# Changing a nanobody against a plasmid stabilization system protein

The target was the plasmid stabilization system protein from Calycomorphotria hydatis.

Target sequence: MSMYRIRVMPKARRQIEQITQWYHEQASSDVAETWYSGLVDSLDALTERPDRFDLAREDDAVPFELRAMLYGSGKKRNYRVLYTIQDTEVVVLAVRHVARRDLTIDDLQDA

Starting nanobody, numbered sequentially: QVQLQESGGGLVQPGGSLRLSCAASGTSFRLKNLGWYRQAPGKERELVASIFASRGAMYAESVEGRFTISRDNVKNTLYLQMNSLKPEDTAMYYCRDMRSKSWGQGTQVTVSS

Modelled complex:
């Protein structure tokens, strides 16, 4: 049993839903489901040694350790999962395509 | 063979509550990521809530704050507590391991006045 649990913040959850819907619309329900379930598996696996991924390039812009994991359901890992480790939680702050601009502290704050 | 049995559905008035259960045999839920899905007439099946093996949950925006997913690994059972039910929640509800391609019979939830 992992000592950590996953906490997906509201902004990250909305981003996951938006990406999943995009795949549903642009490809198929099966592709969307594969992407979503693979992401869920990758987030769950992150609780095993969550400090194994490097600090994000935006780490200097926030007052906490910001880490990034690359994810993709196919050959390309074209999404960044931005997260931090707080006590016994892996806190997922954002899920974004790798081609998007650098994050700011405002992008990582929930509404 | 893995078998899933959903139960707890029924007819309820708007604003009411139901608790769905999903019992599994032939597999253990303990280390699995699990989900509740629903399918309304004429619509595609959609994910409603997911729960991580490492604890934690995500919800579709349409049910956030009203539904709660939980599991009991000793009883090998997944639950969905549904509060403040609306007519748009009317659907056949299904549970499963998120990697599975197999579906159970489902349990019908009907919200109408």
């Amino acid at each position: 049993m992992s000592m950590y649990r996953i906490r997906v913040m509201p902004k990250a959850r909305r981003q996951i839903e938006q990406i999943t819907q995009w795949y549903h619309e642009q490809a198929s329900s099966d592709v969307a489901e594969t992407w979503y379930s693979g992401l869920v598996d990758s987030l769950d696996a992150l609780t095993e040694r969550p400090d194994r991924f490097d600090l994000a390039r935006e780490d200097d812009a926030v007052p906490f350790e910001l880490r990034a994991m690359l994810y993709g359901s196919g050959k390309k890992r074209n999404y960044r999962v931005l997260y931090t480790i707080q006590d016994t939680e892996v806190v997922v702050l954002a899920v974004r395509h790798v081609a998007r601009r650098d994050l700011t502290i405002d992008d990582l704050q929930d509404a | 063979q893995v078998q899933l049995q959903e139960s707890g559905g029924g007819l309820v008035q708007p604003g009411g509550s139901l608790r769905l259960s999903c019992a599994a045999s032939g597999t253990s839920f303990r280390l699995k990521n699990l989900g509740w899905y629903r399918q309304a007439p004429g619509k595609e099946r959609e994910l409603v809530a997911s729960i991580f093996a490492s604890r934690g949950a995500m919800y579709a925006e349409s049910v956030e704050g009203r539904f709660t997913i939980s599991r009991d690994n000793v009883k090998n059972t997944l639950y969905l507590q549904m509060n403040s039910l609306k007519p748009e929640d009317t659907a056949m509800y299904y549970c499963r391991d998120m990697r599975s391609k197999s579906w159970g019979q489902g349990t019908q939830v009907t919200v109408s006045s």

All structures and effects on binding were predicted by computer, not measured.

## Trial 1: p.Met98Leu

In the binder's CDR3 loop, p.Met98Leu was expected to help, and it became the baseline. Methionine had rested against target Tyr36 and Val40, whereas leucine touched only Val40. A shorter, less flexible side chain may have suited this hydrophobic helix surface.

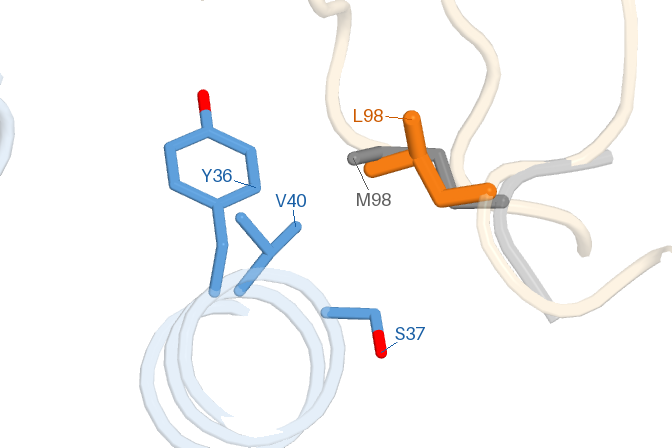
The p.Met98Leu change, with the old side chain gray, the new one orange, and target Tyr36, Ser37 and Val40 blue. In every panel, a dashed line is a polar contact in that particular model; the text follows the consensus of the predictions, so the two can differ.

## Trial 2: p.Phe52Leu

The CDR2 change p.Phe52Leu was expected to hurt and was dropped. Leucine kept the ring's contacts with target Ile6, Val40, Leu43 and Asp44 but no longer reached Val8. Binder Arg55 also lost its backbone hydrogen bond to target Ile6, suggesting that the smaller side chain had shifted the loop.

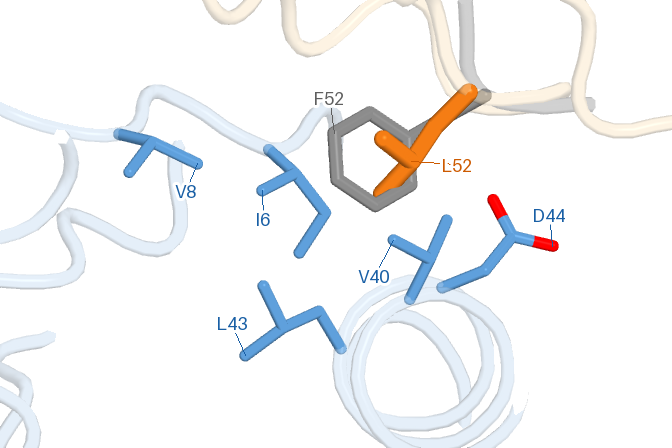
The p.Phe52Leu change among target Ile6, Val8, Val40, Leu43 and Asp44.

## Trial 3: p.Arg55Trp + p.Leu98Phe

Together, p.Arg55Trp + p.Leu98Phe were expected to hurt badly, so the baseline stood. In CDR2, Arg55 had lain against target Arg5 and hydrogen-bonded to the backbone of Ser2 and Ile6, while CDR3's Leu98 met target Val40. The variant could not be placed reliably. Either aromatic ring might have been too bulky, but their effects could not be separated.

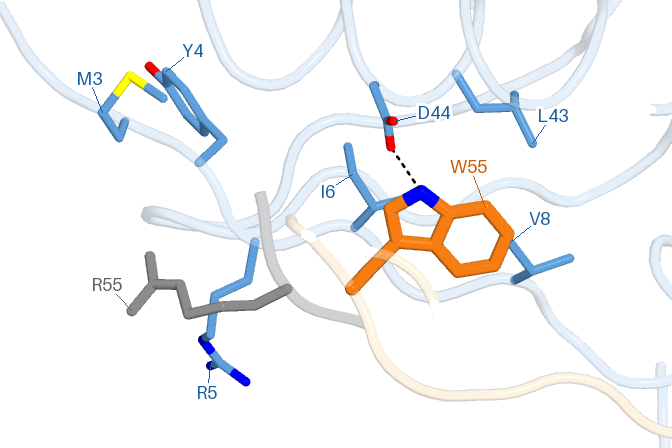
The p.Arg55Trp change near target Tyr4, Arg5 and Ile6.

## Trial 4: p.Arg55Gly

Removing the same CDR2 side chain with p.Arg55Gly was expected to make little difference, and the baseline kept arginine. Glycine gave up the hydrogen bonds and only grazed target Arg5 and Ile6. Arginine's contacts apparently brought little net benefit, perhaps because they put its positive charge beside that of target Arg5.

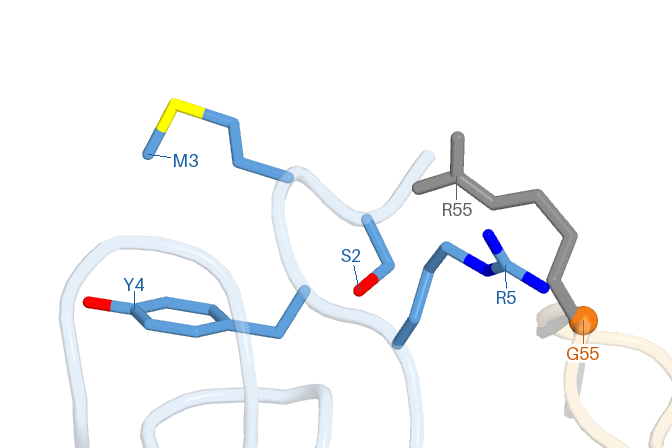
The p.Arg55Gly change beside target Ser2 through Arg5.

## Trial 5: p.Met58Ile

Further along CDR2, p.Met58Ile was expected to help and was carried forward. Methionine had touched target Val8 and Tyr36; isoleucine kept Val8 and exchanged Tyr36 for Arg13. Its branched shape may have fitted better between the target strand bearing Val8 and the helix bearing Arg13.

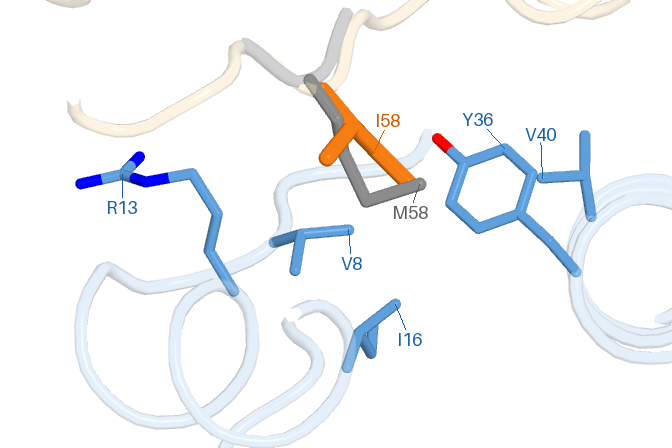
The p.Met58Ile change with target Val8, Arg13 and Tyr36.

## Trial 6: p.Gly56Asp

Adding a charge to CDR2 with p.Gly56Asp was expected to hurt greatly, and glycine stayed. Where glycine had merely brushed target Arg5 and Ile6, aspartate formed a salt bridge to the first and a hydrogen bond to the second's backbone. However, binder Phe52 lost target Val8, and hydrogen bonds from binder Glu44 to target His24 and from binder Ser54's backbone to target Asp44 disappeared. The attractive new contacts may have cost the wider fit.

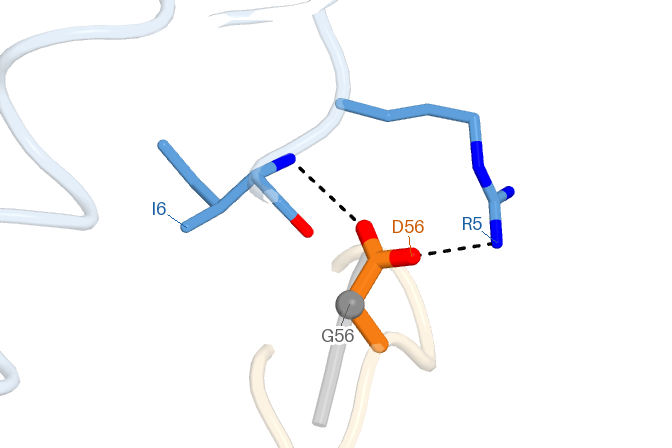
The p.Gly56Asp change next to target Arg5 and Ile6.

## Trial 7: p.Asn33Lys

In CDR1, p.Asn33Lys was expected to hurt severely and was discarded. Asparagine had touched target Val40 and hydrogen-bonded to Asp41, while lysine yielded no dependable model. Although its charge complemented this acidic patch, it may have been too long.

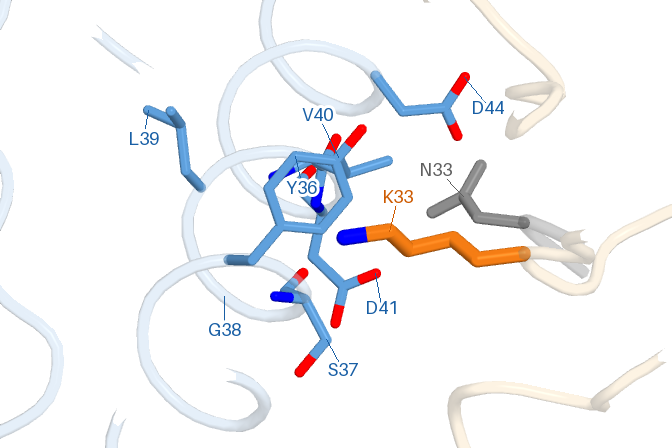
The p.Asn33Lys variant laid onto the baseline's pose, near target Val40, Asp41 and Asp44.

## Trial 8: p.Phe52Leu + p.Arg55Gly

Combined in CDR2, p.Phe52Leu + p.Arg55Gly were expected to help, and both entered the baseline. Leucine kept only target Val40 and Leu43 of the ring's partners, and glycine's backbone bonded to target Arg5, replacing arginine's bonds to Ser2 and Ile6. Binder Ser54 gained a backbone hydrogen bond with target Ile6, and binder Asn33 a hydrogen bond to target Asp44, although some packing was lost elsewhere.

Neither change had helped alone, so together they may have let the loop settle differently. The single trials predated binder Ile58, however, which might also have mattered.

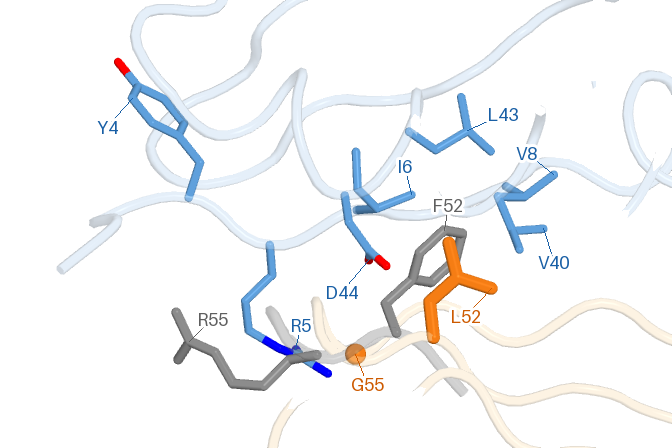
The p.Phe52Leu + p.Arg55Gly changes with target Arg5, Ile6, Val40 and Leu43.

## Trial 9: p.Ser54Phe

The CDR2 change p.Ser54Phe was expected to hurt a great deal and was not kept. Serine had linked target Ile6, on a strand, to Asp44, on a helix, through hydrogen bonds. With phenylalanine, no trustworthy arrangement emerged. The ring lacked serine's hydroxyl and probably crowded this junction.

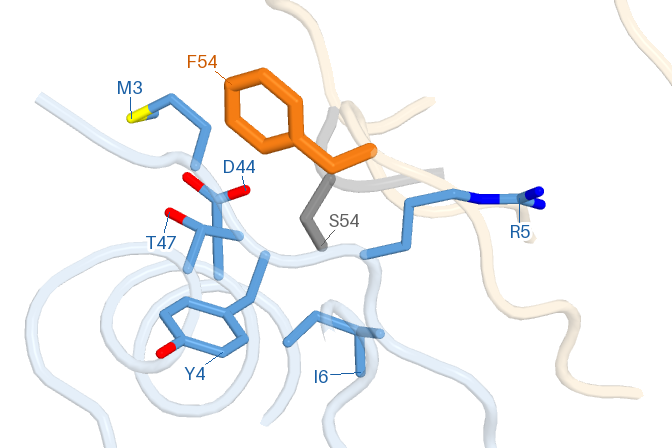
The p.Ser54Phe change near target Ile6, Asp44 and Thr47.

## Trial 10: p.Gly55Ser + p.Ile58Ala

Pairing p.Gly55Ser + p.Ile58Ala in CDR2 was expected to hurt sharply, leaving the baseline intact. Glycine's backbone had bonded to target Arg5, and isoleucine had leaned on target Val8 and Arg13. The variant's placement was uncertain. Serine may have restricted the loop, alanine may have left a gap, or both.

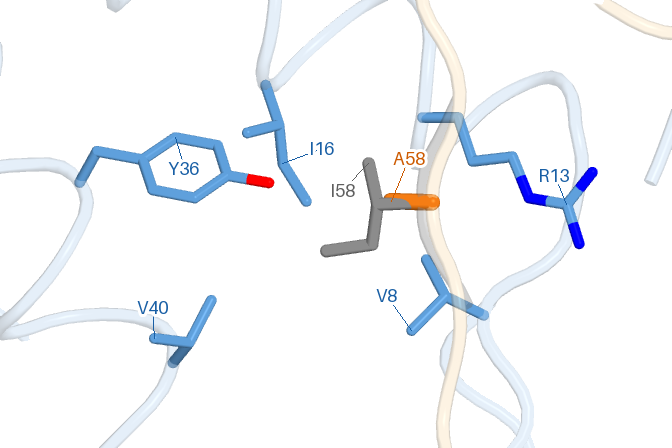
The p.Ile58Ala change laid onto the baseline's pose, near target Val8 and Arg13.

## Trial 11: p.Asn33His

Back in CDR1, p.Asn33His was expected to hurt considerably and was set aside. Histidine preserved the hydrogen bond to target Asp41 but lost Asp44 and Val40. Binder Ser54 and Gly56 also lost their backbone bonds to target Ile6, so accommodating the ring seemed to disturb neighbouring CDR2.

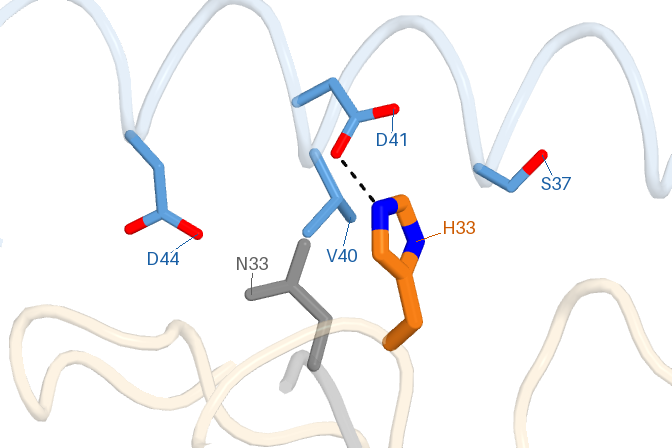
The p.Asn33His change beside target Val40, Asp41 and Asp44.

## Trial 12: p.Asn33Lys

Repeated on the newer baseline, p.Asn33Lys was again expected to hurt severely, and asparagine remained. This CDR1 residue now bonded to both target Asp41 and Asp44. Lysine gave no credible complex, suggesting that charge could not replace the short amide's geometry.

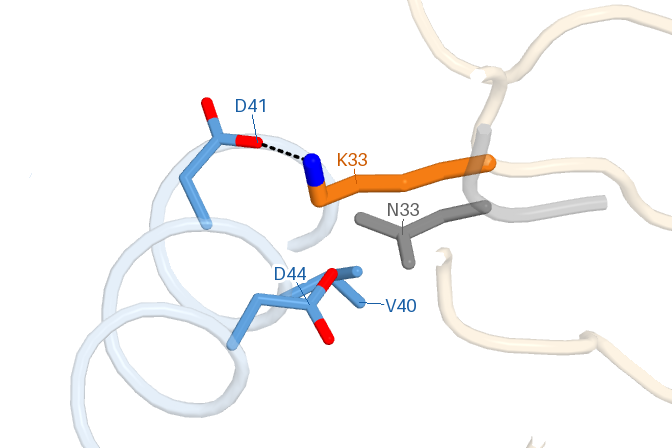
The p.Asn33Lys change with target Val40, Asp41 and Asp44.

## Trial 13: p.Asn33Leu

At the same site, p.Asn33Leu was expected to hurt heavily and went no further. The variant's position on the target was unresolved. Leucine was close to asparagine in size, but its side chain could not hydrogen-bond to target Asp41 or Asp44, implying that polarity mattered too.

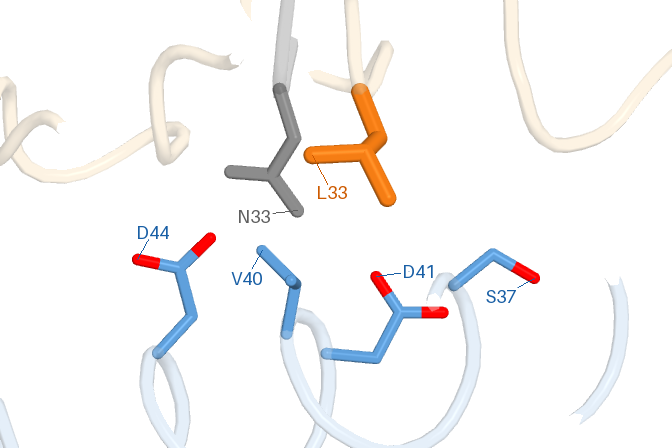
The p.Asn33Leu change near target Ser37, Val40, Asp41 and Asp44.

## Trial 14: p.Asn33Phe

An aromatic replacement in CDR1, p.Asn33Phe, was expected to hurt badly and was also rejected. No reliable structure showed its contacts, but phenylalanine presumably added bulk while removing the hydrogen bonds to target Asp41 and Asp44.

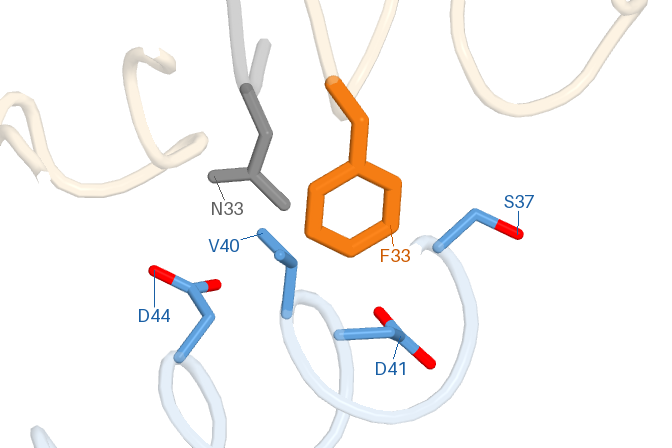
The p.Asn33Phe change alongside target Val40, Asp41 and Asp44.

## Trial 15: p.Gly55Thr + p.Gly56Asp

Replacing adjacent CDR2 glycines with p.Gly55Thr + p.Gly56Asp was expected to hurt greatly, so both glycines stayed. Their backbones had bonded to target Arg5 and Ile6, respectively, and the variant could not be modelled with confidence. Larger residues may have disfavoured the loop's shape. Aspartate alone had been harmful on an earlier baseline, but threonine's share was unknown.

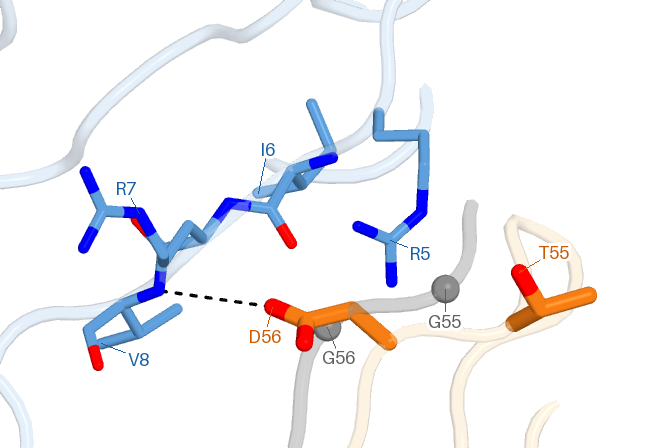
The p.Gly55Thr + p.Gly56Asp changes along target Arg5 through Val8.

## Trial 16: p.Arg99Ile

In CDR3, p.Arg99Ile was expected to hurt substantially, and the baseline held. Arginine had rested on target Ser37 and formed a salt bridge with Asp41. Isoleucine left the binding arrangement in doubt, plausibly because it offered neither the reach nor the charge.

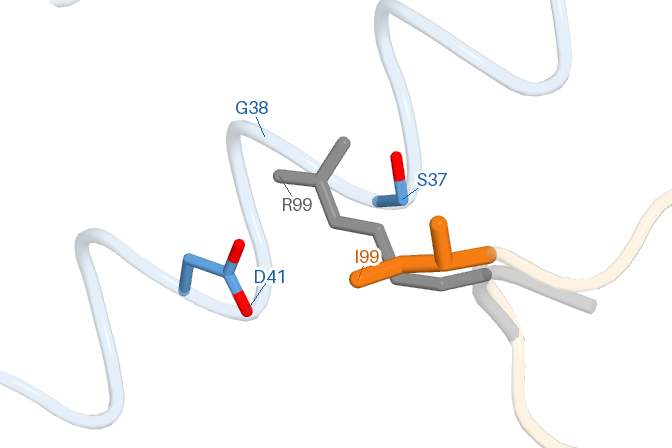
The p.Arg99Ile change near target Ser37, Gly38 and Asp41.

## The final design: p.Phe52Leu + p.Arg55Gly + p.Met58Ile + p.Met98Leu

The best design was the baseline from trial 8, whose changes together were expected to help greatly relative to the starting nanobody.

Final sequence: QVQLQESGGGLVQPGGSLRLSCAASGTSFRLKNLGWYRQAPGKERELVASILASGGAIYAESVEGRFTISRDNVKNTLYLQMNSLKPEDTAMYYCRDLRSKSWGQGTQVTVSS

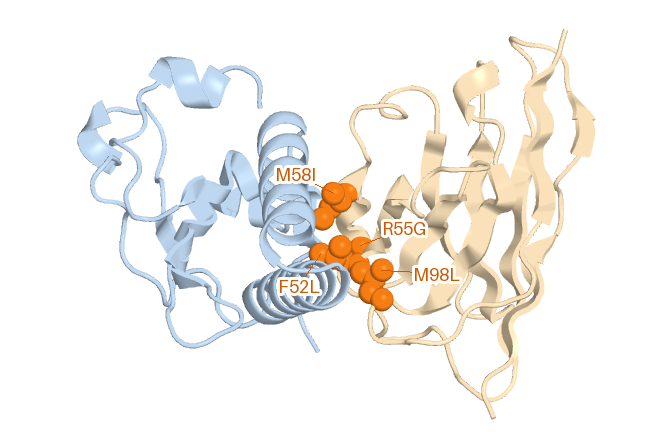
The whole final complex, with the target pale blue, the binder pale orange, and side chains that differ from the start as orange spheres.

## What this target wanted from a binder

The predictions favored polar partners for the target's acidic helix face. Binder Asn33 bonded to target Asp41 and Asp44, and binder Ser54 to target Asp44. Binder Arg99 paired with target Asp41, and binder Arg96, never varied, with target Glu33.

They also favored medium-sized, branched hydrophobic residues in the binder: Leu52 against target Val40 and Leu43, Ile58 against target Val8 and Arg13, and Leu98, which ended up against target Tyr36. Binder Leu52 was favored only alongside Gly55 and Ile58, with the small Ser54, Gly55 and Gly56 presenting their backbones to target Arg5 and Ile6.

In the binder, the predictions argued against replacing Asn33, adding bulk at position 54, putting aspartate at 56, or trading Arg99 for a hydrophobic residue. Preserving the surrounding hydrogen bonds appeared to matter more than adding a complementary charge.